# Fitting a nanobody to a Variovorax NUDIX hydrolase

How can one binder suit both an oily surface and a cluster of negative charges? This site on a NUDIX hydrolase from Variovorax sets hydrophobic strands beside an aspartate-rich loop, and covering the strands risks depriving the acids of water. The structures and binding effects that follow are predictions, as none of these nanobodies has been made or tested.

The target sequence: MSISDDTWPFSDAPNVACFTVRSIMNEAAPILLVFHDEDDGAWQMLPGGGADASEAMIVGLKQLVQLDETLVELANLPLGWFARREDKNSPWISRPRAEFPAD

The starting nanobody: EVQLVESGGGLVKPGGSLRLSCAASGFTSSSFVMAWFRQAPGKEREFVSAIVPGGDTGYADSVKGRFTISRDNAKNSLYLQMNSLRAEDTAVYYCAAKQFGPVPGPTYYWGQGTLVTVSS

Structure prediction before any mutation:
């Protein structure tokens, strides 16, 4: 079922800037790691492991939600938090950004 | 040490143009998401534009078609060409570097800002 402006569950506007990668947008890689950044209010949508900076893209939040509607489960993810999952069929697990493992 | 130094701000009449520059040092700016933000008096800082390492760009709706972000990797520098300026563009403009991906540390490094005043 498609998400529309009438059923939009995020407090963010549908066109808020999100950072993602070409493998997600163009090559159907699953979204496995999400950050809701406190400093800019923006989202990062990543495939899990290390991100390839050369593949970075900027898209609107609605584009990503239309690509993967499970993102609506994160509509209440607080600023300064992240969510991750093992695969596209696994539940999201959310934690404060400070708990993200350091390299 | 990471440093971002903005320049190019000033007083300009409505309809005019300015080009802002940001000199980066202490890191390779082409490996970061580089961005411009602005803050008008009494308002929250707002996103203006960003360029990602691969060259893709994004703009706030209020500046699309008027502002162009670019960078010069050889000079480790970021630019914002501002055309068709309006009074509501008056703000302190900040250069910022965002760490992309799951890295530790702060989300952004910030410059000190450069003032742009659009007035008759």
């Amino acid at each position: 079922m498609s998400i529309s402006d009438d059923t939009w569950p995020f407090s963010d506007a549908p066109n808020v800037a999100c950072f993602t990668v070409r493998s997600i947008m163009n090559e159907a890689a699953p979204i496995l790691l999400v950050f809701h950044d406190e400093d800019d209010g923006a989202w990062q949508m990543l495939p899990g492991g290390g991100a390839d900076a050369s593949e970075a893209m900027i898209v609107g939040l609605k584009q990503l939600v239309q690509l993967d509607e499970t993102l609506v489960e994160l509509a209440n993810l607080p600023l300064g938090w992240f969510a991750r999952r093992e695969d596209k069929n696994s539940p999201w697990i959310s934690r404060p950004r400070a708990e993200f493992p350091a390299d | 040490e990471v440093q971002l130094v903005e320049s190019g701000g000033g007083l300009v009449k409505p309809g005019g143009s300015l080009r802002l520059s940001c000199a980066a040092s202490g890191f390779t700016s082409s490996s970061f998401v580089m961005a411009w933000f602005r803050q008008a008096p009494g308002k929250e800082r707002e996103f203006v534009s960003a360029i990602v390492p691969g060259g893709d760009t994004g703009y706030a709706d209020s500046v699309k078609g008027r502002f162009t972000i670019s960078r010069d990797n050889a000079k480790n520098s970021l630019y914002l060409q501002m055309n068709s300026l309006r009074a509501e563009d008056t703000a302190v403009y900040y250069c910022a570097a965002k760490q992309f991906g799951p890295v530790p540390g702060p989300t952004y490094y910030w410059g000190q800002g450069t003032l742009v005043t659009v007035s008759s």

Numbering runs sequentially along each chain, without an antibody scheme. All mutations are in the binder, and each mutant is compared with the baseline, the best design so far.

## The three binding loops

What happens with threonine in place of Ser31, a CDR1 residue that grazes target Ala53? Predicted binding is essentially unchanged, and serine stays. Threonine also just brushes Ala53, so its extra methyl probably has little to rest against.

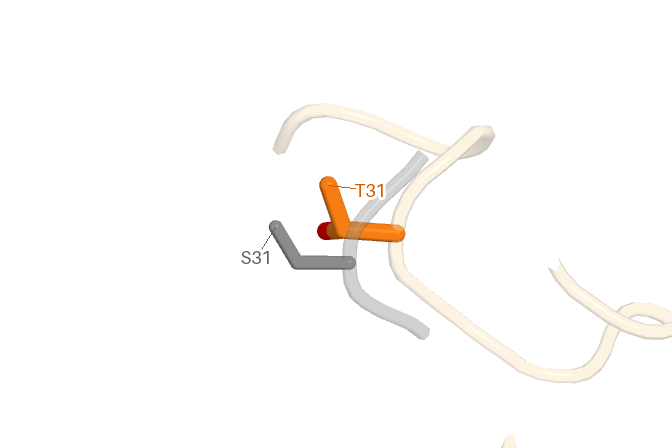
Threonine (orange) in place of Ser31 (gray), with no target residue (blue in close-ups) near enough to draw. Each close-up shows one of several predicted models, with close polar atoms joined by dashes; some don't hold up in repeat predictions, and the text doesn't count them.

Val33 in CDR1 rests on target Phe19, and the backbone of Val103 in CDR3 hydrogen-bonds to target Arg97. What about isoleucine in place of both? The modelled interface improves, making this the baseline. Ile33 still meets Phe19, while Ile103 trades the hydrogen bond for packing against target Phe100. Added hydrophobic burial may explain the gain, though neither mutation can be credited alone.

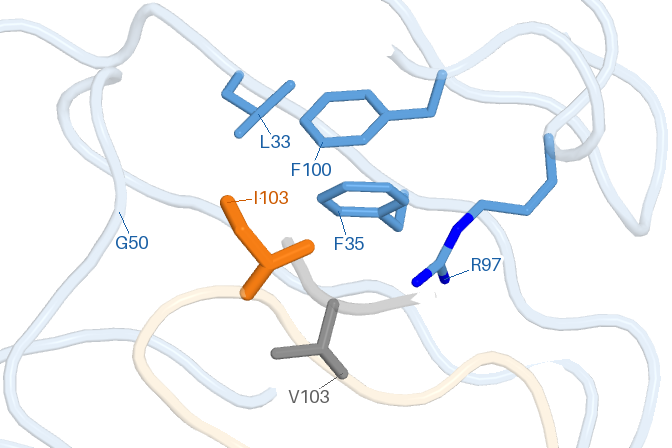
Isoleucine in place of Val103, near target Phe35, Arg97 and Phe100.

How does CDR2 take isoleucine in place of Pro53, which lies against target Ala53? This mutant is predicted to bind more weakly. Isoleucine contacts target Ser54 instead, and the loop may miss proline's rigidity.

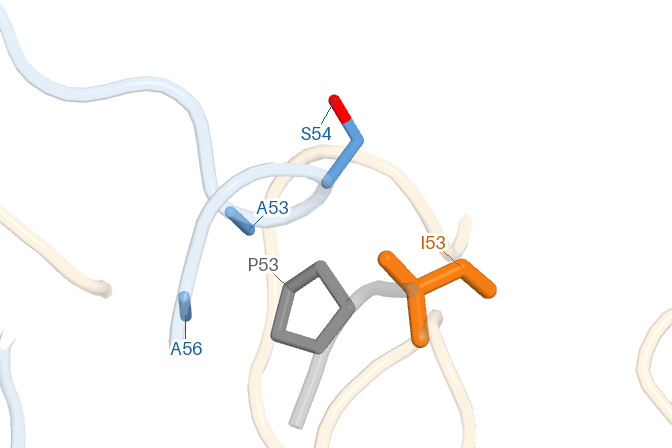
Isoleucine in place of Pro53, near target Ala53, Ser54 and Ala56.

## CDR3 and the acidic patch

Binder Lys98 forms salt bridges with target Asp37 and Asp40. What follows from glutamine in place of this lysine? The mutation is expected to hurt badly. Glutamine hydrogen-bonds to Asp37, but a neutral amide presumably leaves the neighboring negative charges uncompensated.

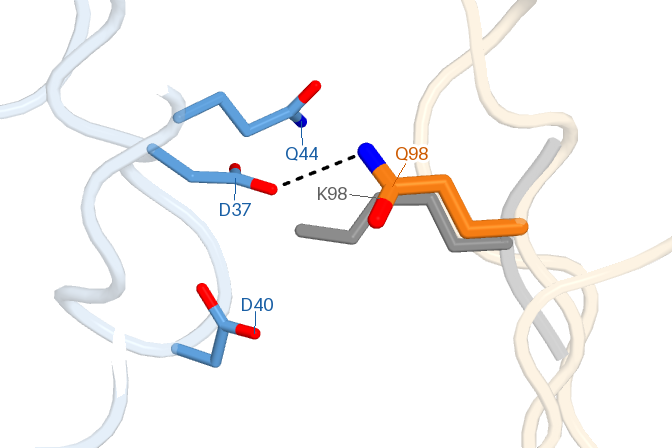
Glutamine in place of Lys98, near target Asp37, Asp40 and Gln44.

And asparagine in place of that same Lys98, with isoleucine in place of Gly101, which skims target Ala51 and Ala53? The modelled interface deteriorates sharply. Ile101 lies against target Phe35 and Gln44, while Asn98 hardly reaches Gln44. The missing salt bridges are a likely cause, though isoleucine may carry its own cost.

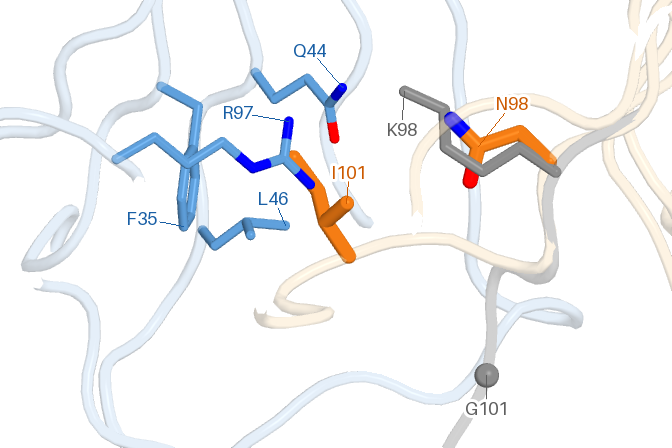
Isoleucine in place of Gly101 and asparagine in place of Lys98, with the old binder overlaid on the new pose, near target Phe35 and Gln44.

Binder Phe100 nestles among target Phe19, Val21, Gln44, Leu46, Ala53 and Ala56, while binder Tyr108 packs and hydrogen-bonds with target Asp39 and Asp40. How does histidine fare in place of each? The pair is computed to be unfavorable. His100 gains target Thr20 but loses Val21, Gln44 and Ala53, and His108 loses the backbone bond to Asp39. A smaller, more polar ring may fill the hydrophobic pocket poorly, but either mutation could be responsible.

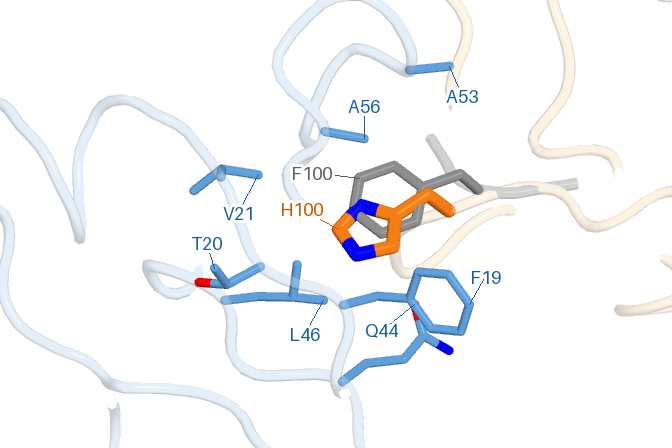
Histidine in place of binder Phe100, near target Phe19, Val21 and Leu46.

What of threonine alone in place of Tyr108, beside those same aspartates? It is expected to enhance affinity and joins the baseline. Threonine keeps both hydrogen bonds, and binder Lys98 and Trp110 now press against target Asp40, suggesting that a smaller residue lets its neighbors close in.

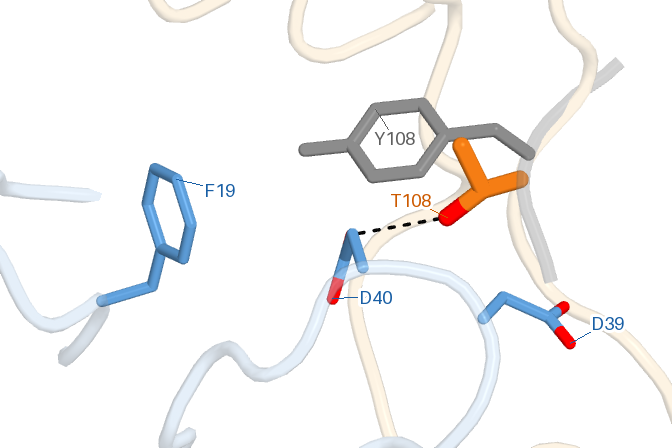
Threonine in place of Tyr108, near target Asp39 and Asp40.

## CDR1, CDR2 and the target strands

Ser29 in CDR1 has no lasting contact with the target. What does phenylalanine do in its place? The mutant is predicted to bind more tightly and becomes the baseline. Phe29 has no steady partner either, so the contacts do not explain the gain.

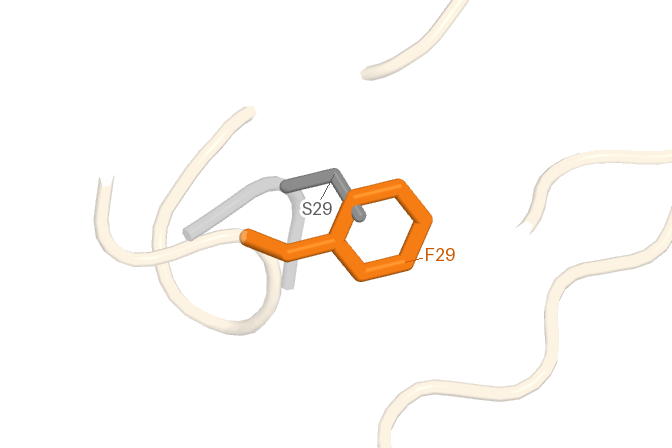
Phenylalanine in place of Ser29, with no target residue close enough to show.

Binder Asp56 hydrogen-bonds to the backbone of target Ile58, and binder Thr108 to target Asp39 and Asp40. What comes of serine in place of Asp56 with isoleucine in place of Thr108? Together they are expected to reduce affinity. Serine preserves its bond, but isoleucine cannot donate one to Asp40, a plausible though unisolated cause.

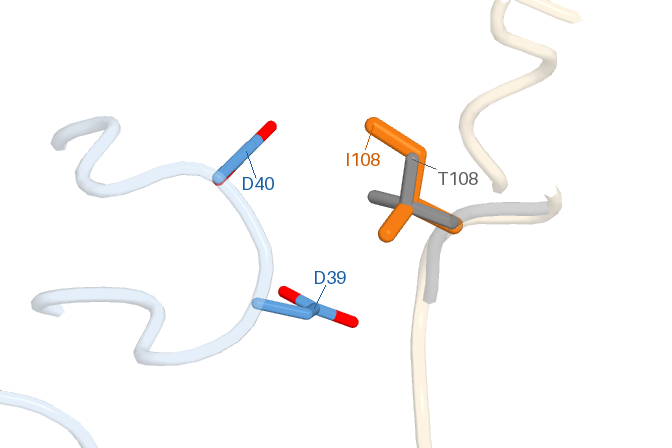
Isoleucine in place of Thr108, near target Asp39 and Asp40.

How about alanine in place of Ser31 and isoleucine in place of Thr57, residues that only brush target Ala53 and Ile58, respectively? Computed binding is about level, so the baseline stands. Binder Asp56 gains contact with target Met57, but both new side chains remain peripheral, probably too much so to matter.

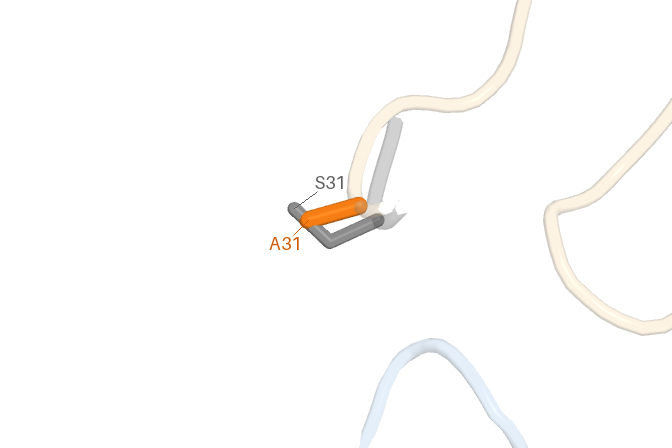
Alanine in place of Ser31, with no target residue within drawing range.

What does proline do in place of Asp56, the partner of target Ile58's backbone? It is expected to hurt. Proline merely grazes target Ala56 and Ile58, and the vanished hydrogen bond likely contributes.

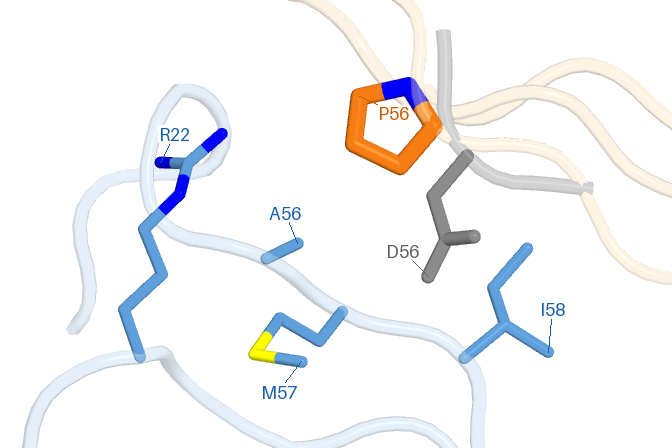
Proline in place of Asp56, near target Ala56, Met57 and Ile58.

Binder Gly58 sits just within reach of target Ile58. How does asparagine fare in its place? It is computed to be strongly unfavorable. Asparagine meets target Ala17 and Ile58, but binder Val52 leaves target Phe19, as though the added side chain props the surfaces apart.

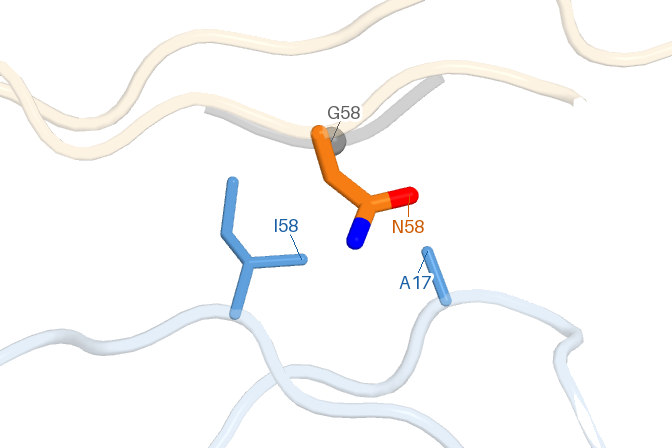
Asparagine in place of Gly58, near target Ala17 and Ile58.

## CDR3 and the hydrophobic pocket

Binder Phe100 fills the pocket by target Phe19 and Leu46, and binder Thr107 hydrogen-bonds to target Asp39. What about tryptophan in place of Phe100 with asparagine in place of Thr107? The modelled interface deteriorates. Tryptophan bonds to the backbone of target Ala51 but loses Phe19 and Leu46, and Asn107 gives up the bonds to Asp39. Binder Lys98 and Gly101 also lose contacts with target Gln44, suggesting that one or both mutations shift the loop.

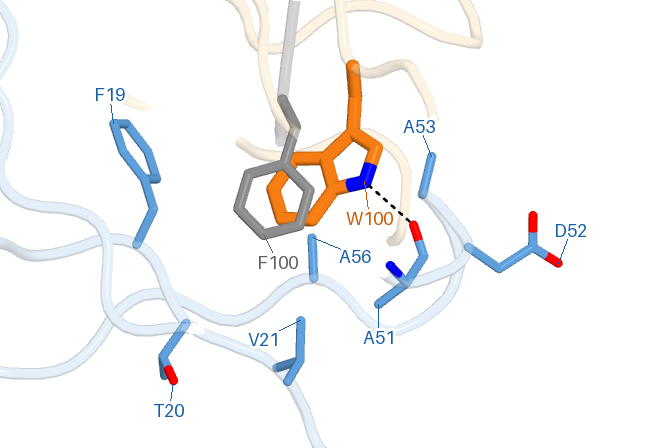
Tryptophan in place of binder Phe100, near target Phe19, Val21 and Ala51.

Binder Pro102 lies against target Leu33, Phe35 and Phe100. What results from tyrosine in its place, plus methionine in place of Ser31 at the fringe of target Ala53? Predicted affinity hardly moves, and neither is kept. Met31 stays marginal, while tyrosine exchanges Leu33 for target Arg97, perhaps an even trade.

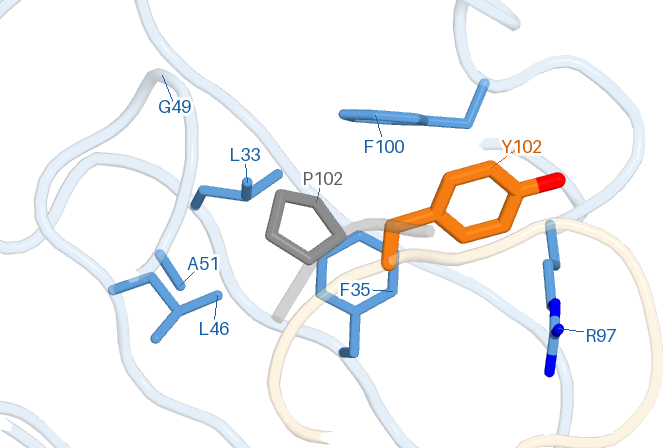
Tyrosine in place of Pro102, near target Leu33, Phe35, Arg97 and Phe100.

## The CDR2 face

How does tyrosine do in place of Gly58, with its faint contact to target Ile58? The mutant is predicted to bind far more weakly. The ring reaches target Met57 and Ile58, but binder Ala50 and Val52 lose target Phe19, and Val52 loses Ile58 too. As with asparagine, bulk here seems to prevent close approach.

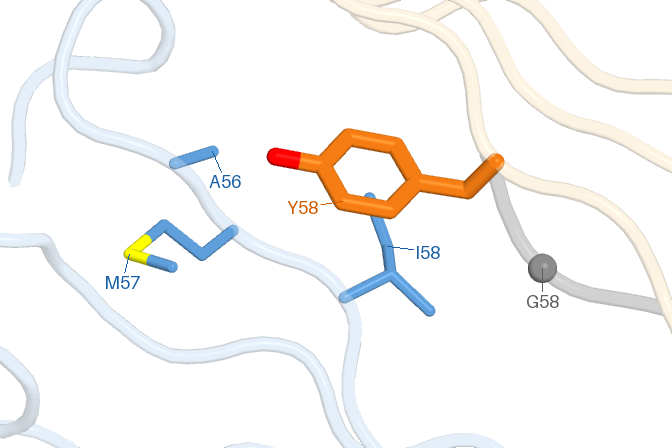
Tyrosine in place of Gly58, near target Met57 and Ile58.

What about threonine in place of Val52, which touches target Phe19, Ala56 and Ile58? The change is computed to be roughly neutral, and valine stays. Threonine loses Phe19 but holds the other two, probably because its branched shape resembles valine's.

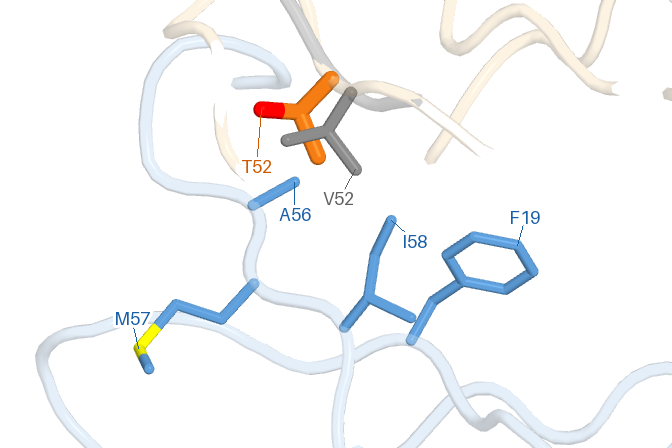
Threonine in place of Val52, near target Phe19, Ala56 and Ile58.

And serine in place of Asp56 with valine in place of Thr108, at the hydrogen bonds to target Ile58 and Asp40? The combination is expected to reduce affinity. Serine again keeps its bond, while valine mimics threonine's shape without bonding to Asp40. That hints at a role for the hydroxyl, but Ser56 accompanies both nonpolar replacements and could be the cause.

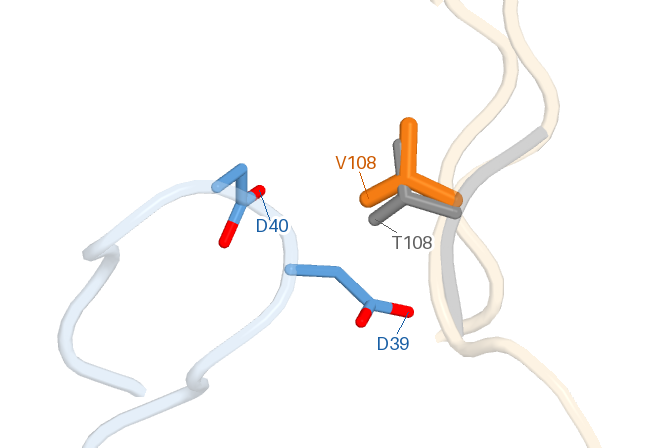
Valine in place of Thr108, near target Asp39 and Asp40.

What happens with methionine in place of both Val52, on the patch around target Phe19, and Asp56, bonded to target Ile58? The modelled interface deteriorates severely. Met52 retains valine's partners, whereas Met56 swaps the hydrogen bond for contact with target Met57. That loss and crowding by two long side chains may both contribute.

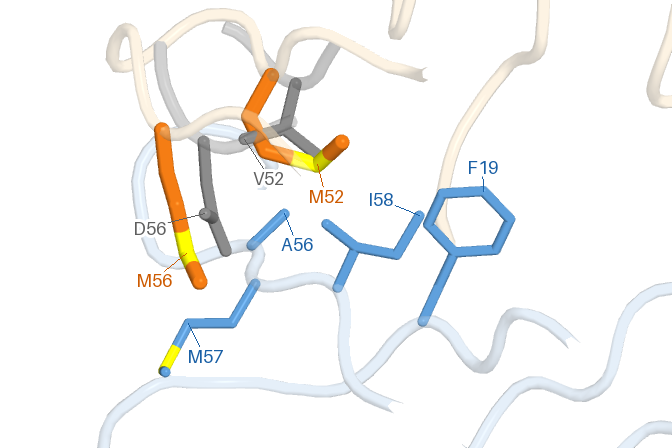
Methionine in place of Val52 and Asp56, near target Phe19, Met57 and Ile58.

## The whole interface

The best design in the series carries Phe29, Ile33, Ile103 and Thr108, and is predicted to bind far more tightly than the start. Its interface is modelled with confidence, and here the backbone of Ile103 does bond to target Arg97.

Its sequence: EVQLVESGGGLVKPGGSLRLSCAASGFTFSSFIMAWFRQAPGKEREFVSAIVPGGDTGYADSVKGRFTISRDNAKNSLYLQMNSLRAEDTAVYYCAAKQFGPIPGPTTYWGQGTLVTVSS

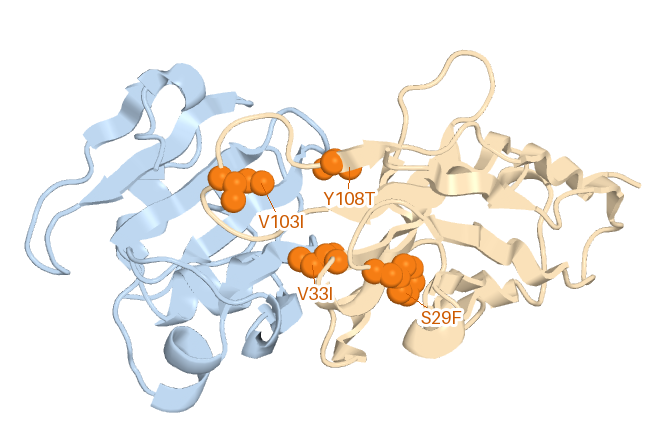
The final complex, with the target pale blue, the binder pale orange and side chains that differ from the start as orange spheres.

So what does this target want from a binder? At the acidic patch, the predictions favor a positive charge from Lys98 and a small hydrogen-bonding residue at 108. Against the hydrophobic surface, they favor phenylalanine at binder position 100 and the isoleucine pair at 33 and 103, though that evidence comes from double mutants. They also favor Phe29, for reasons the contacts leave open.

In CDR2, the predictions favor Pro53, a compact branched residue at 52, a side chain at 56 that bonds to the target backbone, and glycine at 58. Above all, they argue against neutralizing Lys98 or adding bulk at Gly58, where new contacts come at the expense of existing ones.